# Shaping an antibody against ApaG

The target is protein ApaG from Bdellovibrio bacteriovorus: MQKTSIPDFQITAKVVYVPSESRPDEGYHFFAYKITITNTGSTPAQLMSRHWVITDALGKKEEVRGPGVVGLQPKIQPGQTFEYDSACPLTTSTGSMVGRYFFVGESGESFSVEVPEFYLIAPLALH

The starting binder is an antibody Fv: VH: QVQLVQSGAEVKKPGASVKVSCKASGYTSISPYAHWVRQAPGQGLEWMGYISTLSGSTKYNEKFKGKATMTSDTSASTAYMELSSLRSDDTAVYYCARGRAQSNVFDYWGQGTTVTVSS VL: DIVMTQSPSTLSASVGDRVTITCKASQSISKYLAWYQQKPGKAPKLLISDASSLRSGVPSRFSGSGSGTEFTLTISSLQPDDFATYFCQQYDILPWTFGQGTKLEIK

Backbone model:
Amino acid sequence: MQKTSIPDFQITAKVVYVPSESRPDEGYHFFAYKITITNTGSTPAQLMSRHWVITDALGKKEEVRGPGVVGLQPKIQPGQTFEYDSACPLTTSTGSMVGRYFFVGESGESFSVEVPEFYLIAPLALH
Amino acid sequence: QVQLVQSGAEVKKPGASVKVSCKASGYTSISPYAHWVRQAPGQGLEWMGYISTLSGSTKYNEKFKGKATMTSDTSASTAYMELSSLRSDDTAVYYCARGRAQSNVFDYWGQGTTVTVSS
Amino acid sequence: DIVMTQSPSTLSASVGDRVTITCKASQSISKYLAWYQQKPGKAPKLLISDASSLRSGVPSRFSGSGSGTEFTLTISSLQPDDFATYFCQQYDILPWTFGQGTKLEIK
Repeated sequence: MQKTSIPDFQITAKVVYVPSESRPDEGYHFFAYKITITNTGSTPAQLMSRHWVITDALGKKEEVRGPGVVGLQPKIQPGQTFEYDSACPLTTSTGSMVGRYFFVGESGESFSVEVPEFYLIAPLALH
Repeated sequence: QVQLVQSGAEVKKPGASVKVSCKASGYTSISPYAHWVRQAPGQGLEWMGYISTLSGSTKYNEKFKGKATMTSDTSASTAYMELSSLRSDDTAVYYCARGRAQSNVFDYWGQGTTVTVSS
Repeated sequence: DIVMTQSPSTLSASVGDRVTITCKASQSISKYLAWYQQKPGKAPKLLISDASSLRSGVPSRFSGSGSGTEFTLTISSLQPDDFATYFCQQYDILPWTFGQGTKLEIK
């Protein structure tokens, strides 16, 4: 897997379609995802907020902004990994997410890290 | 539309335990995190914690750590909260609550489960 | 824990009145505040998130404002259906906490 994050952080996303939570005949597709955030830099930083852009197969976009992740604002030490899970339901069988995490560094400086676009694909859509 | 349906009212003696259930139905945009909120008689609301129905990962408000145990059964779309070593001050209405996917607020609430602890 | 303090505890008002309920946080919570309405024997109902964002299906007479430590919920022209208890909730930092509530009563 090629590293696609800013040099000081590496972010990966793992996506799973959840059939038991989905109703494809009714246009409801439930995707679970796990985000892994690793501080590859030399100084700690605290995750403060997130921004997601969710795009469905028809090109319809939804933006989500919120504090932290799952109620947490983790301070991530050098070499440390933070993981969490969440979900993204779609009305189409495919779509994508792209996002950004906003951090505050050790000296109080603000910066952000892009989450490269990742795809939400229901198994039948691959057929 | 999303509905959260909780188990019925319980009357317990001090020292007993109780397990409250919360079943999600109506399958729409809903967060995988099921939250529990307590409301004692004549009191405000207290956040107790959450469980991820995807991973089973939990986070407890420290006030309720050791008192509450949260579990889930994904195949039944049901979250559970067990209260142990019940005391009279555990008498309250217990709500389950969930947000929409990506949300940090509670769009959906169960009807509440009244737990009464009396000797 | 972030303490959320609501005022007033009880508010008496008449249909048609403009009412304002305030909520104060013990530390900054940015805009991460929600308002809920609760009627006796019922679960809370979400009205407003992000301090000022009105949820779908909530009447436009409800509005919210504020950031940092001070927030307000305003009902511009009180209707009979609005007599209830109102709670603010911060969702910035765990544990998430609620205000004690404001009971809005008919005068």

Heavy and light chain residues carry the prefixes H: and L:, and target residues carry none. Numbering is sequential along each chain.

The site spans several ApaG strands and loops. Heavy chain loops CDR-H1 and CDR-H2 meet at Asp85, CDR-H3 reaches Arg50 and Pro89, and the light chain lies along Gly66 through Gln73. Every structure here is predicted, and the binding outcomes are computed from those structures rather than measured. Each design is compared with its parent, the best design so far.

## Around Asp85 and Arg50

How does a design with H:Pro32 to Leu and H:Tyr33 to Arg fare against its parent?

It is predicted to fare far worse. In the parent, H:Pro32 rests on Ser86 and Ala87, while H:Tyr33 lies against Val70 and hydrogen bonds to Asp85. The new complex cannot be modelled reliably, so contacts cannot show which change does the damage.

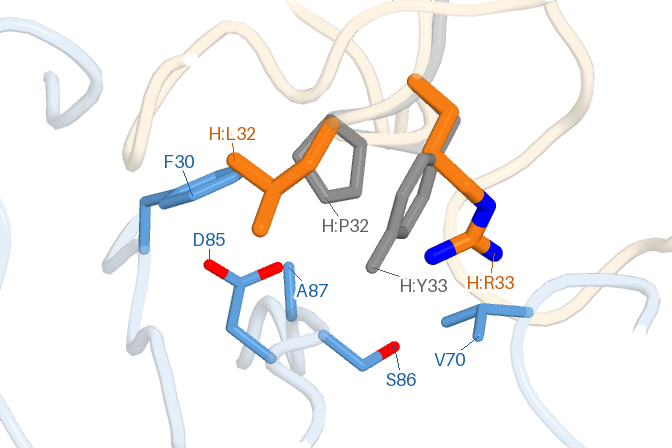
H:Pro32 to Leu and H:Tyr33 to Arg near Val70, Asp85, Ser86 and Ala87, with old side chains gray, new ones orange and target residues blue. Here and below, any dashes link polar atoms that lie close in one sampled model; some don't hold up in repeat predictions, and the text doesn't count them.

Is binding gained or reduced with H:Asn104 to Asp and L:Asp92 to Ile?

A large gain is predicted, and this design becomes the parent. H:Asn104 hydrogen bonds to Arg50 and the Pro67 backbone, whereas the similarly sized but negatively charged Asp forms a salt bridge with Arg50. L:Ile92 gives up a hydrogen bond to Gln73, and nearby L:Leu94 gains a backbone hydrogen bond with Gly71. Charge pairing is a plausible cause, though neither change is tested alone.

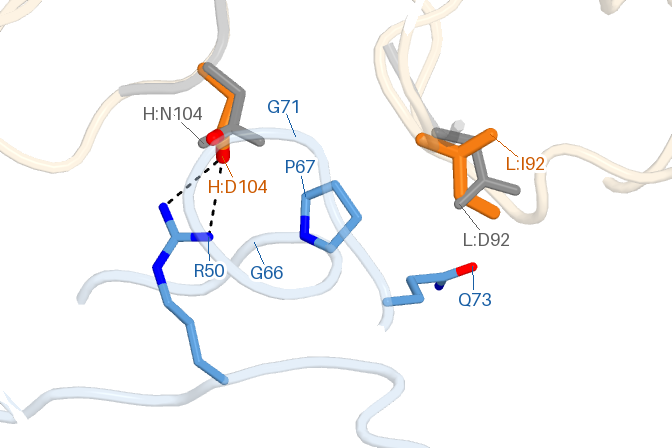
H:Asn104 to Asp and L:Asp92 to Ile beside Arg50, Pro67, Gly71 and Gln73.

Would you keep or drop a design with H:Asp104 to Asn, H:Asp107 to Ala, L:Tyr32 to Phe and L:Ile92 to Asp?

Drop it; predicted binding suffers greatly. The salt bridge and the Gly71 backbone bond disappear, although the Gln73 bond returns. L:Phe32 covers Gly66 and Pro67 as Tyr does, and H:107 makes no lasting contact either way, so undoing the earlier changes probably explains the loss.

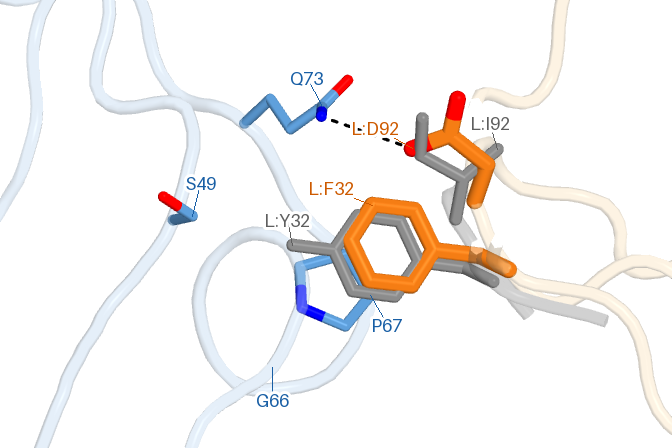
L:Tyr32 to Phe and L:Ile92 to Asp beside Gly66, Pro67 and Gln73.

Does binding get worse or better with H:Tyr33 to Met, H:Ser52 to Ala, H:Asp104 to Val and L:Leu94 to Ile?

Far worse, by prediction. H:Met33 and H:Ala52 lack the hydroxyls that bond to Asp85, and H:Val104 leans on Val70 instead of pairing with Arg50. L:Ile94 adds contact with Leu72, but nonpolar packing apparently cannot replace what is lost.

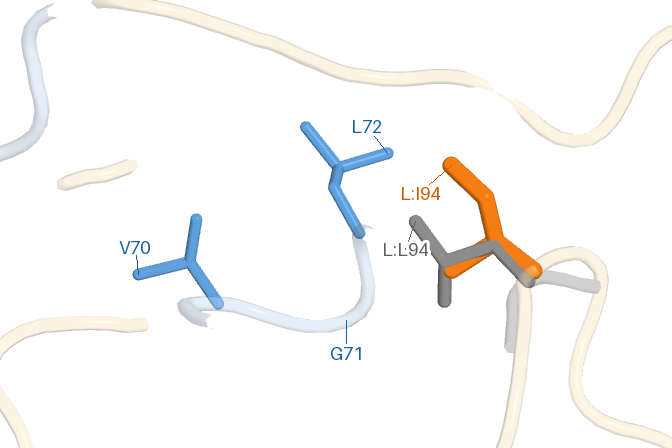
L:Leu94 to Ile beside Val70, Gly71 and Leu72.

Is a design with H:Leu54 to Phe, H:Gln102 to Phe, L:Ile92 to His and L:Leu94 to Gln expected to keep, gain or lose binding?

It is expected to lose a great deal. Both phenylalanines broaden their contacts, with H:Phe102 reaching Ile54, Cys88 and Met97. L:Gln94 bonds to the Val70 backbone, and L:His92 stays peripheral. However, H:102 loses its hydrogen bonds to the target's Tyr33 and Ala87, and the Arg50 salt bridge breaks. The added bulk may displace neighboring polar groups.

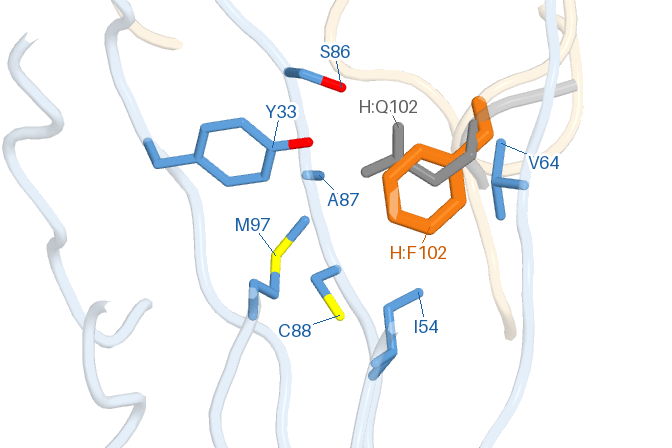
H:Gln102 to Phe among the target's Tyr33, Ile54, Val64, Cys88 and Met97.

## The Gly71 loop and the Asp85 strand

How does a design with H:Ser29 to Asn, H:Ser55 to Thr, L:Ile92 to Leu and L:Trp96 to Tyr fare?

It is predicted to fare better, and all four changes carry forward. H:Asn29 settles onto Pro89 and L:Leu92 onto Gln73, firming up glancing contacts. H:Thr55 keeps the hydrogen bond to Asp85 and, with an extra methyl group, also packs against it. L:Tyr96 covers Gly71 as Trp does. A closer fit may explain the gain, but no change is isolated.

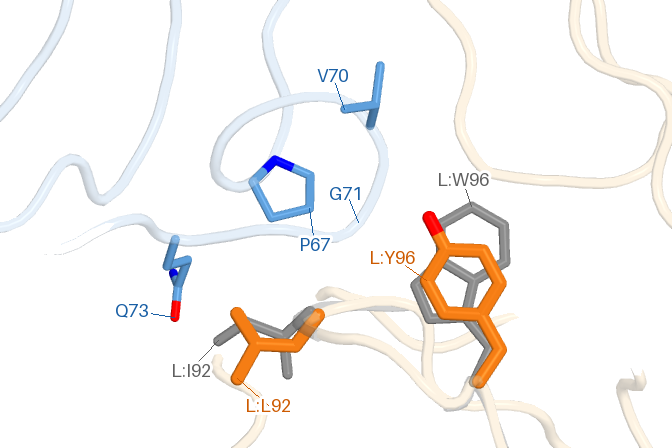
L:Ile92 to Leu and L:Trp96 to Tyr near Pro67, Gly71 and Gln73.

Is binding gained or reduced with H:Ser103 to Glu, L:Arg55 to Gln and L:Ile93 to Val?

Neither; predicted binding is about unchanged, so the parent stays. H:Glu103 only grazes Arg50 and Val64, L:55 remains out of contact, and L:Val93 meets Gln73. A salt bridge appears between H:Arg100 and Glu62, so a new charge pair does not guarantee improvement.

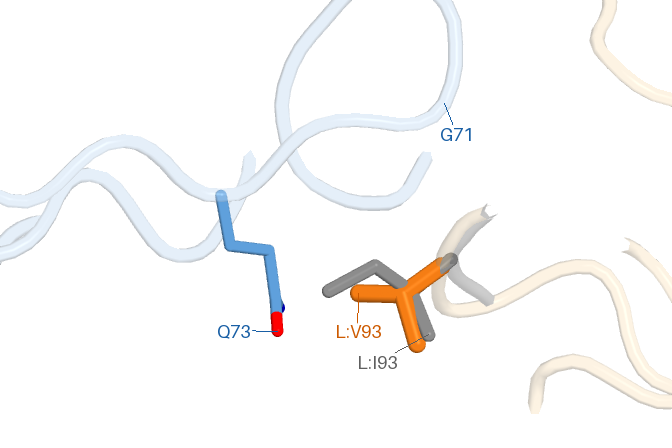
L:Ile93 to Val beside Gly71 and Gln73.

Would you keep or drop H:Asn29 to Ser, H:Thr55 to Ser and L:Leu92 to Ile?

Either way; computed binding hardly shifts, and the parent stays. Packing loosens at Pro89, Asp85 and Gln73 without evident cost. Of the four changes just adopted, only L:Tyr96 remains, suggesting that it can sustain the gain in this setting.

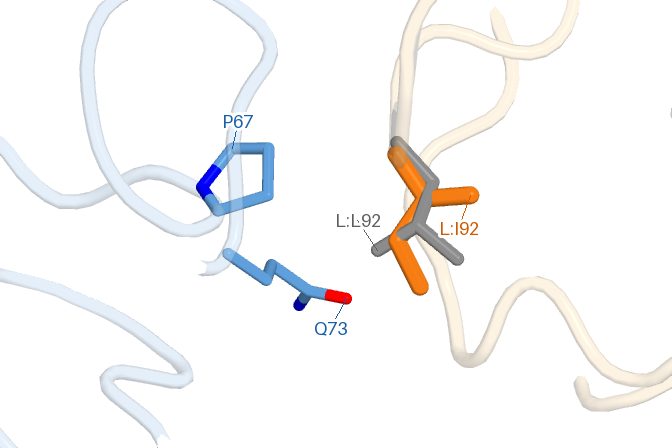
L:Leu92 to Ile beside Pro67 and Gln73.

Does binding get worse or better with L:Ile93 to Val and L:Leu94 to Val?

Most likely neither, according to the prediction, and the parent stands. L:Val93 gains contact with Gln73, while L:Val94 preserves the packing and backbone bond at Gly71. A bond between backbones can plausibly tolerate a shorter side chain.

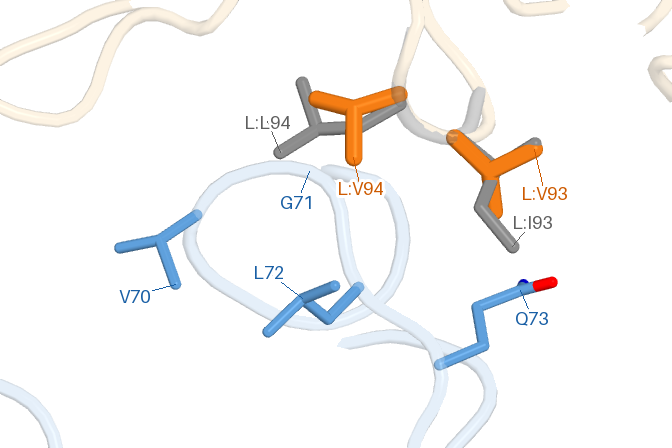
L:Ile93 to Val and L:Leu94 to Val along Val70, Gly71, Leu72 and Gln73.

Should H:Thr55 to Ser, H:Arg100 to Lys and L:Tyr96 to Trp keep, gain or lose binding?

They are expected to keep it, and the parent remains. H:Ser55 still bonds to Asp85, H:Lys100 loses only a faint contact with Glu62, and L:Trp96 still covers Gly71. Tyr is therefore dispensable here, and the earlier gain cannot be pinned on it alone.

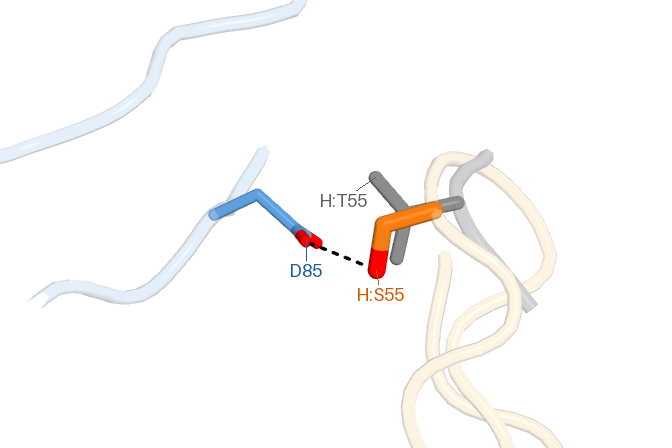
H:Thr55 to Ser beside Asp85.

How does a design with H:Asn29 to Ser, H:Tyr33 to Leu, L:Leu92 to Ile and L:Leu94 to Val fare?

It is predicted to fare about equally and is not adopted. H:Ser29 eases off Pro89, while the light chain retains its contacts with Gly71 and Gln73. H:Leu33 still rests on Val70, but neither it nor H:Ser52 bonds to Asp85. That network seems able to spare some members.

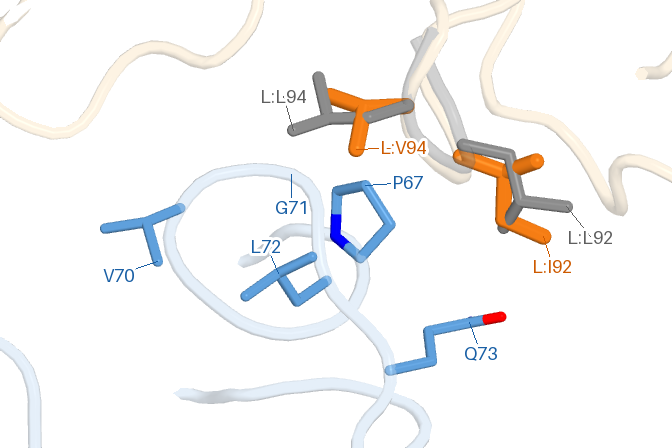
L:Leu92 to Ile and L:Leu94 to Val near Pro67, Gly71 and Gln73.

Is binding gained or reduced with H:Ser52 to Asn, H:Thr55 to Ser and H:Ser103 to Gln?

Neither; modelled binding is much the same, and the parent stays. H:Gln103 merely brushes Arg50, Glu62 and Val64. H:Asn52, H:Ser55 and H:Tyr33 all lack the parent's hydrogen bonds to the Asp85 side chain, again suggesting that these add little, perhaps because water can replace them.

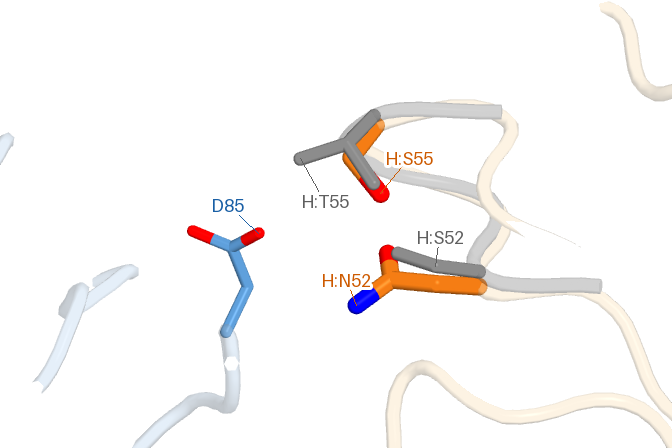
H:Ser52 to Asn and H:Thr55 to Ser beside Asp85.

## CDR-H3 and the rim of the site

Would you keep or drop H:Gly99 to Pro, H:Ser103 to Glu and L:Leu94 to Val?

Keep them; predicted binding improves slightly, making this the parent. H:99 has no lasting target contact before or after, H:Glu103 skims Arg50 and Val64, and L:Val94 holds Gly71 as Leu does. Nearby, H:Gln102 gains contact with Trp52. Proline might stiffen the loop helpfully, but the contacts do not establish a cause.

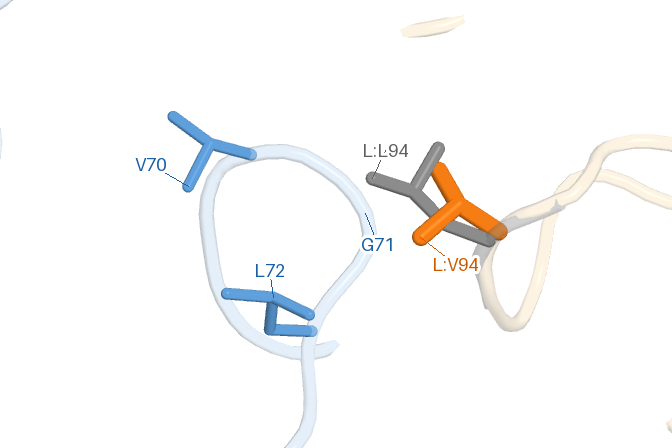
L:Leu94 to Val beside Val70, Gly71 and Leu72.

Does binding get worse or better with H:Ser52 to Asn, L:Tyr32 to Trp and L:Leu92 to Ser?

Neither is predicted, so the parent stands. The larger L:Trp32 extends from Gly66 and Pro67 to Arg65, and L:Ser92 trades packing against Gln73 for hydrogen bonding. H:Asn52 loses the bond to Asp85. These effects may be small, or they may cancel.

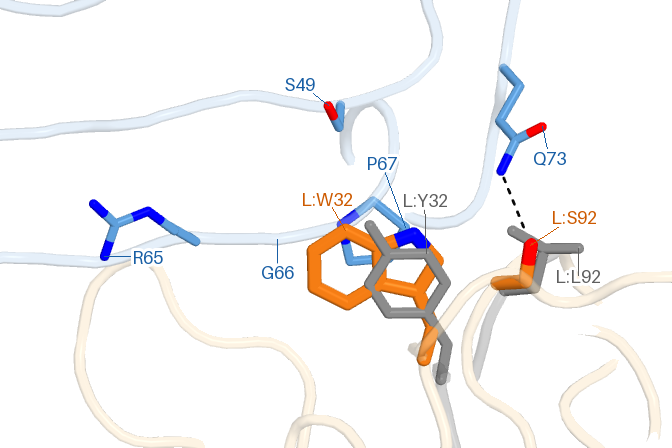
L:Tyr32 to Trp and L:Leu92 to Ser near Arg65, Gly66, Pro67 and Gln73.

Is a design with H:Tyr27 to Trp, H:Thr28 to Val, H:Thr55 to Tyr and H:Ala101 to His expected to keep, gain or lose binding?

It is expected to lose binding. H:Trp27 reaches Glu26, H:Val28 leans on Tyr28, and H:His101 bonds to Glu62. Against that, H:Tyr55 exchanges its Asp85 hydrogen bond for wider packing, and H:Gln102 leaves Trp52. Larger side chains may disturb the fit, though the contacts identify no single culprit.

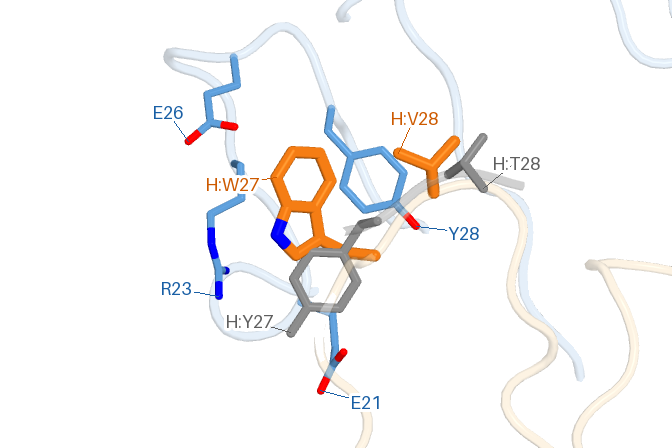
H:Tyr27 to Trp and H:Thr28 to Val beside Arg23, Glu26 and Tyr28.

How does a design with H:Tyr33 to Leu, H:Asp104 to Asn and L:Leu92 to His fare?

It is predicted to fare far worse. H:Asn104 offers Arg50 a hydrogen bond in place of the salt bridge. H:33, H:52 and H:55 stop bonding to Asp85, while L:His92 adds bonds to Gln73. Since H:Leu33 is tolerated in an earlier design, the lost charge is the leading suspect, possibly compounded by the losses at Asp85.

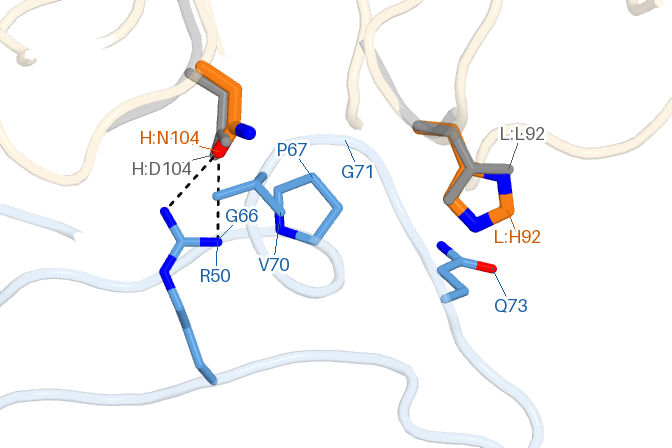
H:Asp104 to Asn and L:Leu92 to His near Arg50, Pro67 and Gln73.

Is binding gained or reduced with H:Asp104 to Gln and L:Leu92 to Gly?

Reduced, by prediction. H:Gln104 hydrogen bonds to Arg50 and the Pro67 backbone, but a neutral amide cannot form a salt bridge. L:Gly92 loses the packing against Gln73. The missing charge again fits the outcome, though glycine may contribute.

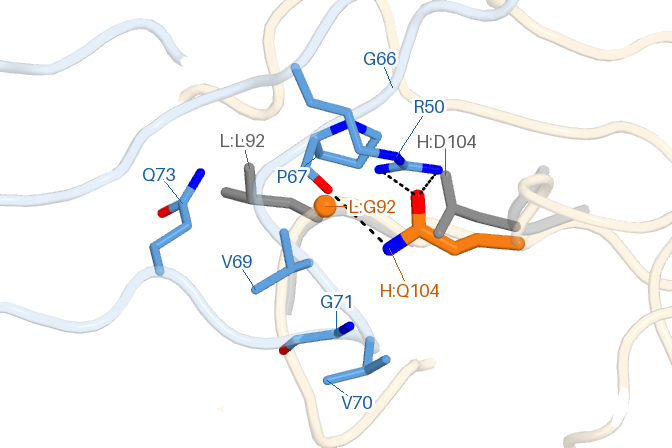
H:Asp104 to Gln and L:Leu92 to Gly near Arg50, Pro67 and Gln73.

## The whole interface

The best design, predicted to bind far better than the start, is: VH: QVQLVQSGAEVKKPGASVKVSCKASGYTNISPYAHWVRQAPGQGLEWMGYISTLTGSTKYNEKFKGKATMTSDTSASTAYMELSSLRSDDTAVYYCARPRAQEDVFDYWGQGTTVTVSS VL: DIVMTQSPSTLSASVGDRVTITCKASQSISKYLAWYQQKPGKAPKLLISDASSLRSGVPSRFSGSGSGTEFTLTISSLQPDDFATYFCQQYLIVPYTFGQGTKLEIK

It carries H:Ser29 to Asn, H:Ser55 to Thr, H:Gly99 to Pro, H:Ser103 to Glu, H:Asn104 to Asp, L:Asp92 to Leu, L:Leu94 to Val and L:Trp96 to Tyr. Its interface is modelled with confidence.

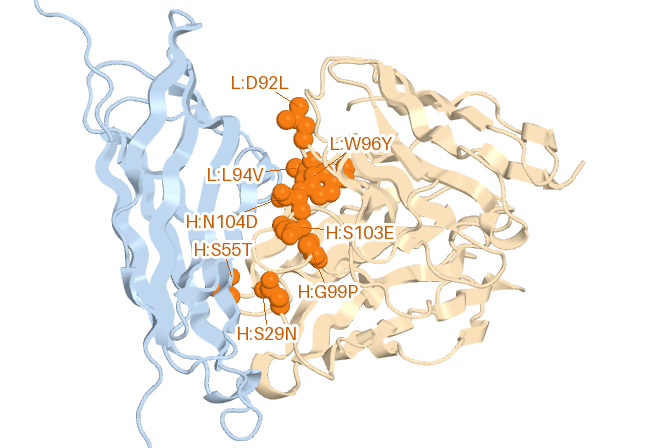
The final complex, with ApaG pale blue, the antibody pale orange and side chains that differ from the start as orange spheres.

The predictions most consistently favor Asp at H:104, paired with Arg50. Every design seen to lose that salt bridge fares worse, although each carries other changes too. Beside it, they favor keeping H:Gln102, which hydrogen bonds to the Ala87 backbone while fitting against Trp52, Val64 and Met97.

On the light chain, the favored designs place aromatic rings at L:32, L:91 and L:96 over Gly66, Pro67 and Gly71, with Leu or Val at L:94 bonding through its backbone to Gly71. Uncharged Leu, Ile or Ser suits L:92. Around Asp85, the best design uses the hydroxyls of H:Tyr33, H:Ser52 and H:Thr55, but their hydrogen bonds appear dispensable, and Leu can also supply the H:33 contact with Val70.

The predictions disfavor combinations that neutralize H:104, pair H:Leu32 with H:Arg33, or introduce bulky rings at H:54, H:55, H:101 or H:102. Touching more of ApaG appears to matter less than preserving the fit and charge pairing around Arg50.